# Minibinder changes against a Gordonia Asp23/Gls24 protein

The target is an Asp23/Gls24 family envelope stress response protein from Gordonia.

Target sequence: MTPGDLPEARAENSRPRDPVDDLADAVLAVPGVTALHGGLLGEVATYLPGRRVAGIVLDADIGEVHIVADMSFDLQTVAATVRDTAERITGRTFAVVVEDIATGPTPTSKEGDAQ

Starting binder sequence: QEQEEEEEEEREELMKRLMKQYERAQEKMKEFLEGDNEDNDEKLYKDLMLFISIFKNLFRRMMEVLEEMEEEEKKKQ

Predicted starting complex, target first:
């Protein structure tokens, strides 16, 4: 009856999630993580069918995650939390690399308190 | 002129925050170096990579601020 039962172009909307996607979401949820960072040349990534996840590399026993961190947070604490999170999720030993730091919101419209 | 003074204060505040984070990173590095490092070399390497990445970025940002301040001083001449 209806030839438009299901458009054939809908297959891309049901792409299965990879465990790396869950890891990326968890890292981005860590307070003080502004973004994942793919390296200066985009060389840090996990490649999946038809897409890539920047900032994460997984090997058999080892992983790497590269981030942009907000400098208003304690950078060491942010990195330690990222590492703990990634190791818990994946069961791998992780290296964390802070590729850049963000200064946060511009303070140009603030009161001028003495420091 | 008033905008220039506000921009200078913002840069000085940024420098102070960067220096504080740098001192914090130095404290963590000292604690790391004084701790017992009986773990395997792989863990030691990964911890050093993190410390180096943090120091490198903090230093780079501090140098950027200093270069901006130096350029402003030259313009006042």
């Amino acid at each position: 009856m209806t030839p438009g039962d299901l458009p054939e172009a809908r297959a891309e909307n049901s792409r299965p999630r990879d465990p790396v996607d869950d890891l990326a979401d968890a890292v981005l949820a860590v307070p003080g993580v502004t973004a994942l960072h793919g390296g200066l040349l985009g060389e840090v990534a996990t490649y999946l069918p038809g897409r890539r996840v920047a900032g994460i590399v997984l090997d058999a026993d080892i992983g790497e995650v590269h981030i942009v961190a907000d400098m208003s947070f304690d950078l060491q604490t942010v990195a330690a939390t990222v590492r703990d999170t990634a190791e818990r999720i994946t069961g791998r030993t992780f290296a964390v690399v802070v590729e850049d730091i963000a200064t946060g919101p511009t303070p140009t419209s603030k009161e001028g308190d003495a420091q | 002129q008033e905008q220039e003074e506000e921009e200078e204060e913002e840069r000085e505040e940024l420098m102070k925050r960067l220096m504080k984070q740098y001192e914090r990173a130095q404290e963590k590095m000292k604690e790391f170096l004084e701790g017992d490092n009986e773990d395997n070399d792989e863990k030691l390497y990964k911890d050093l990579m993190l410390f180096i990445s943090i120091f490198k970025n903090l230093f780079r940002r501090m140098m950027e601020v200093l270069e901006e301040m130096e350029e402003e001083e030259k313009k006042k001449q």

All structures and binding outcomes here are computational predictions, and none has been measured.

## Trial 1

K16E + A25I + E42P + N57K changes both helices of the starting binder, the first incumbent. Lys16 has no stable contact, Ala25 grazes target Gln76, and Glu42 rests on target Ile62. Asn57 hydrogen-bonds to the backbone of target Val98 and Glu99 and lies against Asp100.

Computed binding goes down. Ile25 packs against Gln76, but Pro42 leaves Ile62, and Lys57 loses the Val98 bond while settling against Glu99 and Ile101. Those losses, or proline's tendency to disrupt helices, may be responsible.

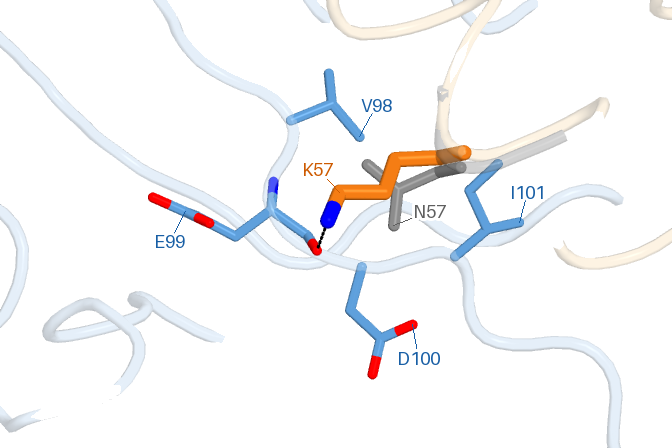
N57K beside target Val98 to Ile101, with the old side chain gray, the new one orange and target residues blue. Here and below, any dashes link polar atoms that lie close in one sampled model; the description keeps to bonds found in a majority of the models.

## Trial 2

D47N + F51H alters the second helix, where Asp47 forms a salt bridge with target Arg83 and Phe51 packs against target Gln76.

Computed binding holds level, so the incumbent stays. Asn47 and His51 hydrogen-bond to those same partners, while binder Leu50 loses target Val96. Neutral polar groups seem an adequate substitute here.

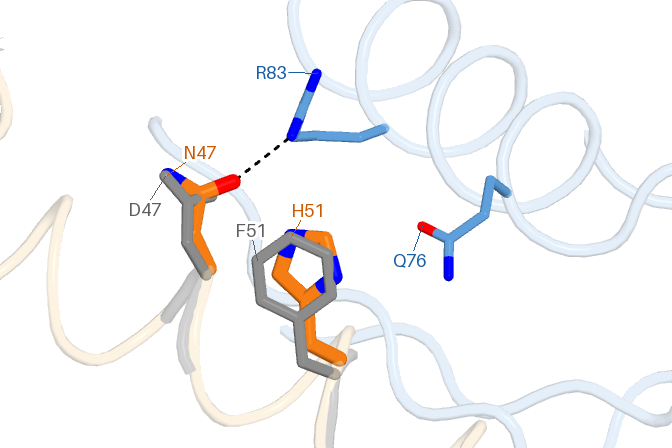
D47N + F51H with target Gln76 and Arg83.

## Trial 3

E10K + E13K + L14V + Q21R falls on the first helix. Glu10 brushes target Pro107, Glu13 has no lasting partner, and Leu14 packs against target Met71 and Thr103. Gln21 hydrogen-bonds to the backbone of target Met71 and Phe73 and touches Leu75.

The variant underperforms badly in silico, with no reliable bound arrangement. Valine may be too short to cover Met71, or arginine may fit poorly against that loop, but the changes cannot be separated.

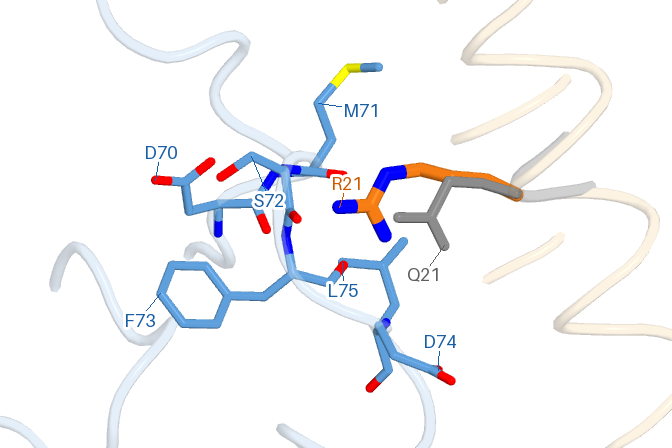
Q21R overlaid on the incumbent's pose, near target Asp70 to Leu75.

## Trial 4

E13K + R24E reverses two charges on the first helix. Glu13 is free of the target, while Arg24 pairs with target Asp74.

Computed binding is essentially unchanged, and neither change is kept. Lys13 finds no partner, and Glu24 puts a negative charge near Asp74. That this is tolerated suggests the salt bridge contributes little.

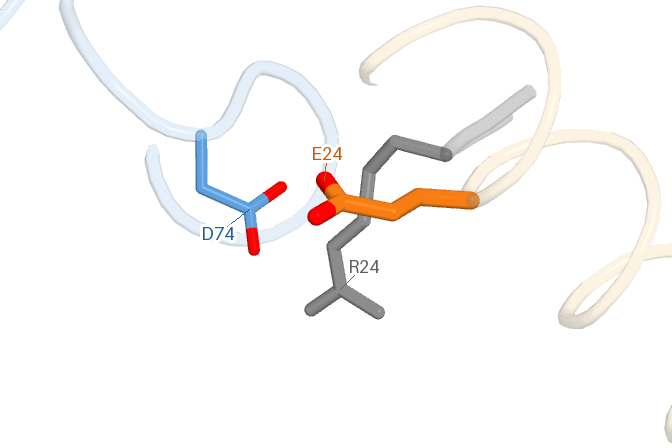
R24E next to target Asp74.

## Trial 5

E13Y + Q21F introduces aromatic rings at the noncontacting Glu13 and at Gln21, which bonds to the backbone of the target's Met71 loop.

Computed binding drops sharply, and no dependable complex emerges. Position 21 is the likelier cause because it faces the target, where a rigid phenyl ring may fit poorly. Tyr13 is not ruled out.

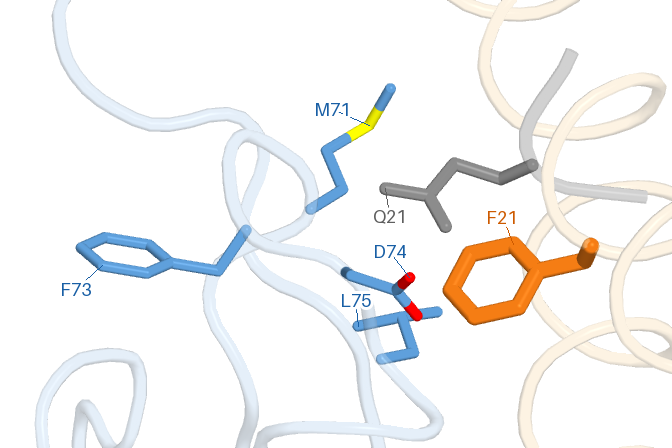
Q21F overlaid on the incumbent's pose, with target Met71, Phe73, Asp74 and Leu75.

## Trial 6

E10V + L14F + K28R + E42K spans both helices. Glu10 skims target Pro107, Leu14 covers target Met71 and Thr103, Lys28 leans on target Gln76, and Glu42 meets target Ile62.

In silico the variant falls far short of the incumbent, and its placement is uncertain. A second replacement of Leu14 has now accompanied a large loss, hinting that leucine's shape matters, though other changes came along both times.

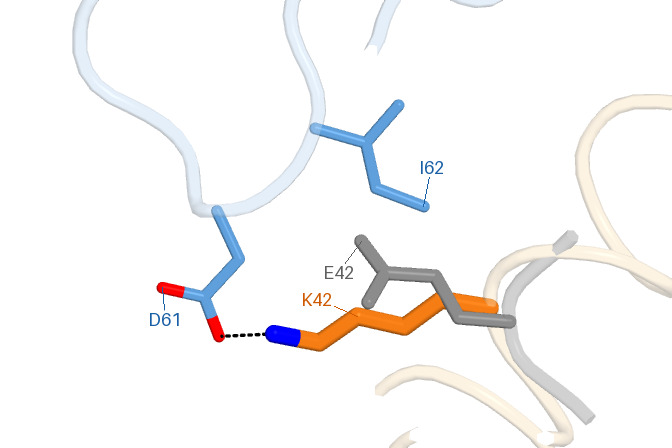
E42K near target Asp61 and Ile62.

## Trial 7

L50M + E67A changes the second helix. Leu50 packs against target Ala79 and Val96, and Glu67 makes no steady contact.

Computed binding goes up, and this becomes the incumbent. Met50 keeps Ala79 but not Val96, and Ala67 stays off the target, so the contacts do not explain the gain. Flexible methionine may sit more comfortably between the target's helix and strand, or alanine may stabilize the binder's helix.

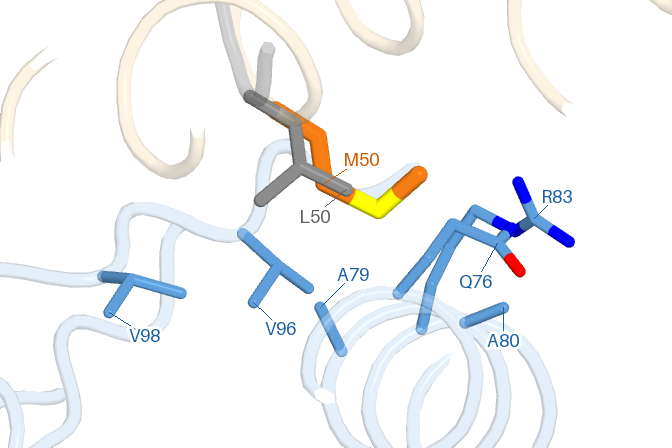
L50M among target Gln76, Ala79, Ala80, Arg83, Val96 and Val98.

## Trial 8

Q21L + E42V makes two polar positions hydrophobic. In the incumbent, Gln21 bonds to the backbone of target Met71, Phe73 and Leu75, and Glu42 only grazes target Ile62.

The variant performs on a par in silico and is set aside. Leu21 has no steady contact, Val42 packs against Ile62, and binder Lys46 gains a salt bridge to target Glu87 while approaching the like-charged Arg83. Either Gln21's bonds are dispensable or the new contacts offset their loss.

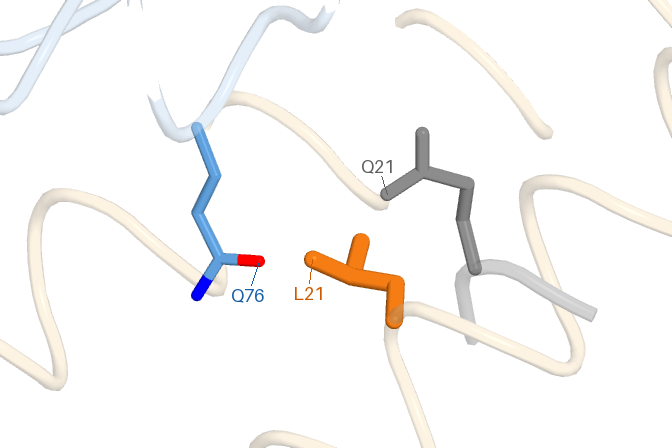
Q21L near target Gln76, with the earlier binder overlaid on the variant's pose.

## Trial 9

R24T + L58K replaces Arg24, now only lightly touching target Asp74, and Leu58, which packs against target Leu75.

Computed binding goes down steeply, with no trustworthy docking. Since position 24 tolerated charge reversal, suspicion falls mainly on Lys58, which would bring a charge into a hydrophobic contact.

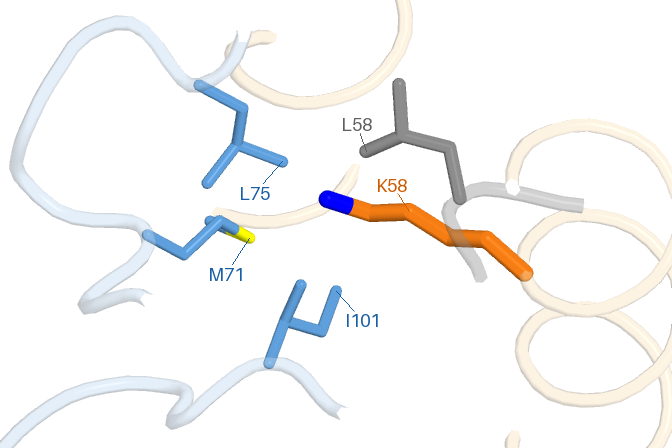
L58K overlaid on the incumbent's pose, with target Met71, Leu75 and Ile101.

## Trial 10

Q21H + K46R + F51K + E73R touches both helices. Gln21 bonds to the target's loop backbone, Lys46 lies across target Ile62 and Thr93 to Ala95, and Phe51 meets target Gln76. Binder Glu73 has no stable partner.

The variant outperforms the incumbent in silico and replaces it. His21 keeps the Met71 backbone bond and packs against Met71 and Leu75. Arg46 rests on Ile62 and Ala95, Lys51 hardly reaches Gln76, and Arg73 remains free. Binder Arg24 regains its Asp74 salt bridge, and Met50 reaches target Val96. Histidine's mix of packing and hydrogen bonding may help, as may added positive charge against an acidic target, but no change is isolated.

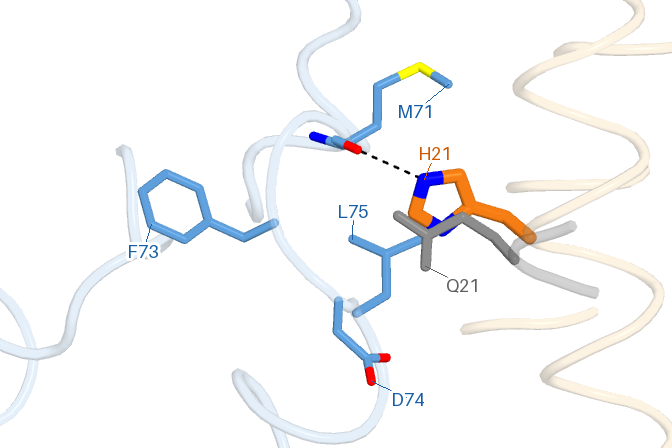
Q21H with target Met71, Phe73, Asp74 and Leu75.

## Trial 11

R17N + H21K changes two first-helix residues that pack against target Met71, with His21 also bonding to its backbone and touching target Leu75.

Computed binding barely moves, and the incumbent stands. Asn17 nearly loses Met71, while Lys21 packs against it and bonds to the Met71 and Phe73 backbone. Position 21 can apparently hold a long, positive side chain, so charge alone is unlikely to explain trial 3.

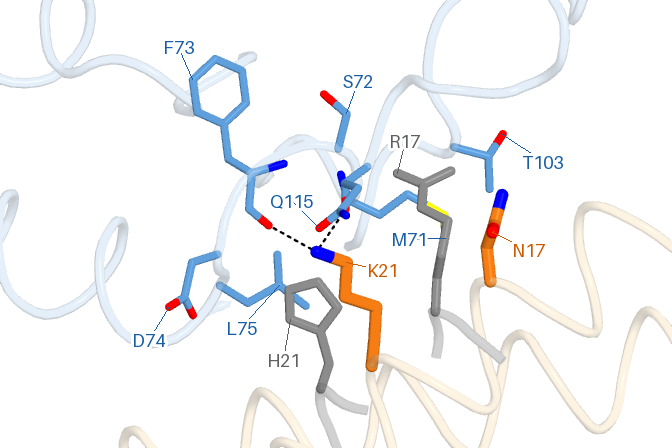
R17N + H21K near target Met71 to Leu75 and Thr103.

## Trial 12

R17P + A25G replaces Arg17, which lies on target Met71, and Ala25, at the fringe of target Gln76.

This pair underperforms in silico. Both contacts persist, but binder Arg61 loses its salt bridge to target Asp100, which binder Asn57 now touches. Proline and glycine both tend to weaken helices, so a less stable first helix is a plausible cause.

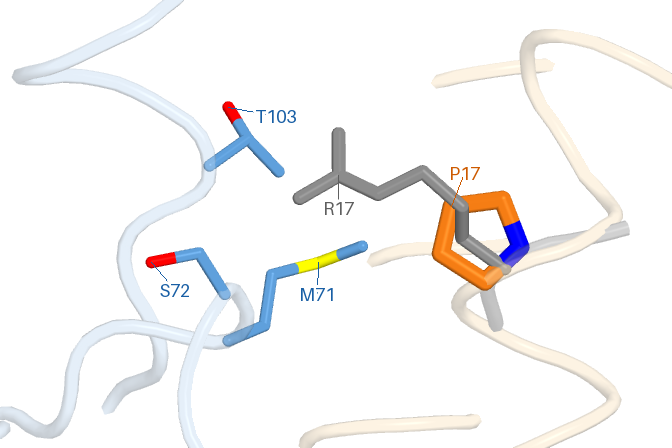
R17P with target Met71, Ser72 and Thr103.

## Trial 13

I54V + N57A shortens two second-helix side chains. Ile54 packs against target Leu75, Gln76 and Val98, while Asn57 bonds to the Val98 backbone and touches target Ile101.

Computed binding stays about the same, and the pair is not adopted. Val54 retains those partners, and Ala57 packs against target Asp100 and Ile101, but binder Arg60 loses its salt bridge to Asp100. Asn57's hydrogen bond appears replaceable.

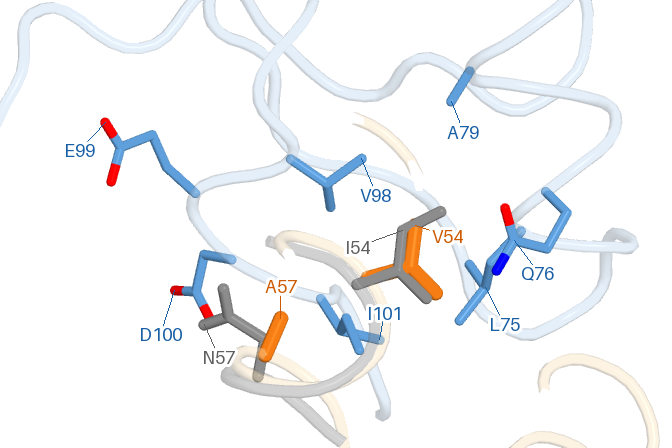
I54V + N57A with target Leu75, Gln76, Ala79 and Val98 to Ile101.

## Trial 14

R24Y + K28Y + M50I + N57R changes four contacting residues. Arg24 pairs with target Asp74, Lys28 meets target Gln76, Met50 covers target Ala79 and Val96, and Asn57 sits against target Val98 and Ile101.

The variant heavily underperforms in silico, leaving no credible pose. Arginine may crowd position 57, consistent with the decline that accompanied lysine there, though the tyrosines or branched Ile50 could also interfere.

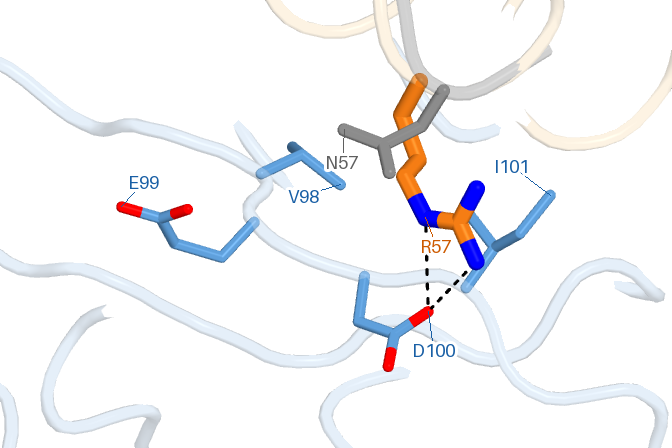
N57R beside target Val98 to Ile101.

## Trial 15

Q3R + A25K adds positive charges to the first helix. Gln3 has no steady contact, and Ala25 lightly touches target Gln76.

Computed binding plunges, and the complex cannot be placed with confidence. Lys25, at the interface, is the likelier culprit. Isoleucine, glycine and lysine there have all accompanied losses, suggesting that a small, helix-favoring residue suits it, although none was tested alone.

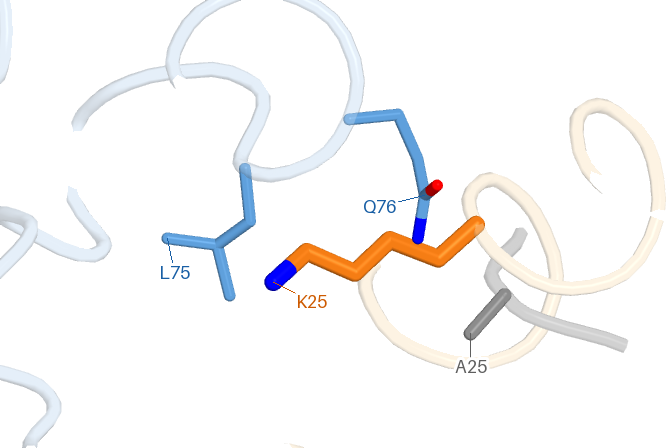
A25K overlaid on the incumbent's pose, near target Leu75 and Gln76.

## Trial 16

Q3M + N57A pairs a change at the noncontacting Gln3 with removal of Asn57's amide, which bonds to the backbone of target Val98.

Computed binding goes up, making this the incumbent. Met3 stays off the target, Ala57 packs against target Asp100 and Ile101, and binder Arg60 gains a bond to the target's Glu99 backbone. Alanine may let the helix settle closer. Because N57A brought no gain alongside I54V, either valine masked a benefit or Met3 contributes indirectly.

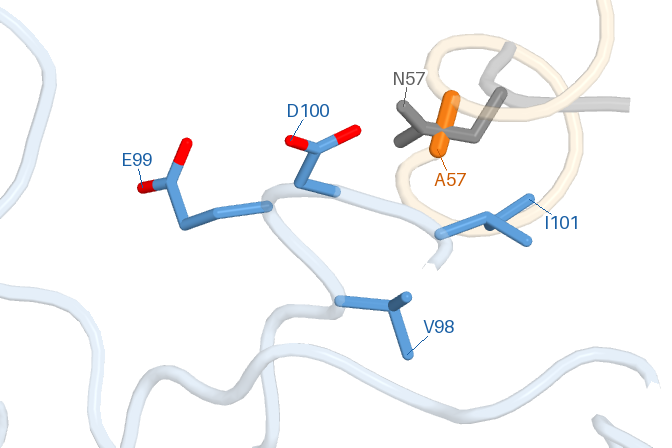
N57A beside target Val98 to Ile101.

## Trial 17

L14F + D47A + I54A + R61S changes both helices. Leu14 covers target Met71 and Thr103, Asp47 pairs with target Arg83, and Ile54 packs against target Leu75, Gln76 and Val98. Binder Arg61 bridges to target Asp100, bonds to the Ile101 backbone and touches Thr103.

In silico the variant does far worse, with no convincing bound structure, and is dropped. Removing central hydrophobic bulk and two salt bridges while enlarging position 14 probably costs too much at once.

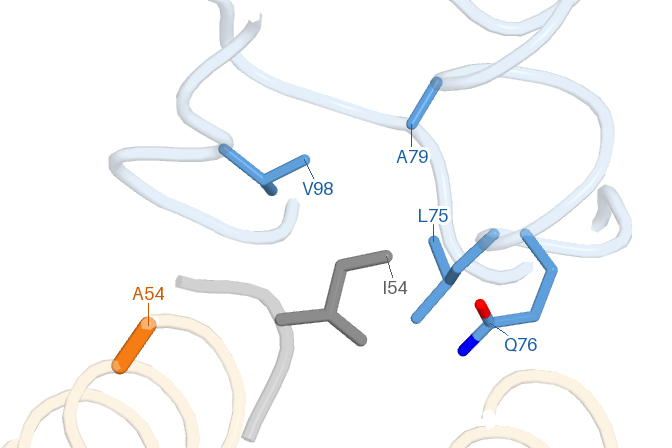
I54A overlaid on the incumbent's pose, with target Leu75, Gln76, Ala79 and Val98.

## The best design

The trial 16 design is the best overall, carrying Q3M + Q21H + K46R + L50M + F51K + N57A + E67A + E73R. It far outperforms the starting binder in silico, with a confidently predicted interface.

Final sequence: QEMEEEEEEEREELMKRLMKHYERAQEKMKEFLEGDNEDNDEKLYRDLMMKISIFKALFRRMMEVLAEMEEERKKKQ

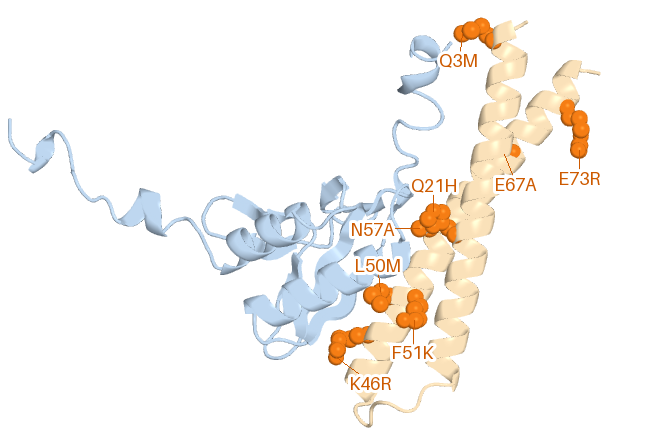
The whole final complex, with the target pale blue, the binder pale orange and side chains that differ from the start as orange spheres.

## What the target wants

The predictions favor a hydrophobic center. Binder Leu14 and Leu18 cover target Met71, while Met50, Ile54 and Leu58 meet the surface formed by target Leu75, Ala79, Val96, Val98 and Ile101. Valine is tolerated at 54. Position 21 accepts several side chains, with histidine in the best design, and alanine appears to suit 25 and 57.

Polar contacts frame that center. Binder Ser53 bonds to the target's Val98 backbone, Arg46 pairs with target Glu87, Asp47 with target Arg83, and Arg60 and Arg61 with target Asp100. The salt bridges from binder positions 24 and 47 appear negotiable.

Although always inferred from combined changes, the predictions argue against replacing binder Leu14, charging position 58, and placing long side chains at 25 or 57. They also disfavor arginine or phenylalanine at 21, and proline or glycine within the helices.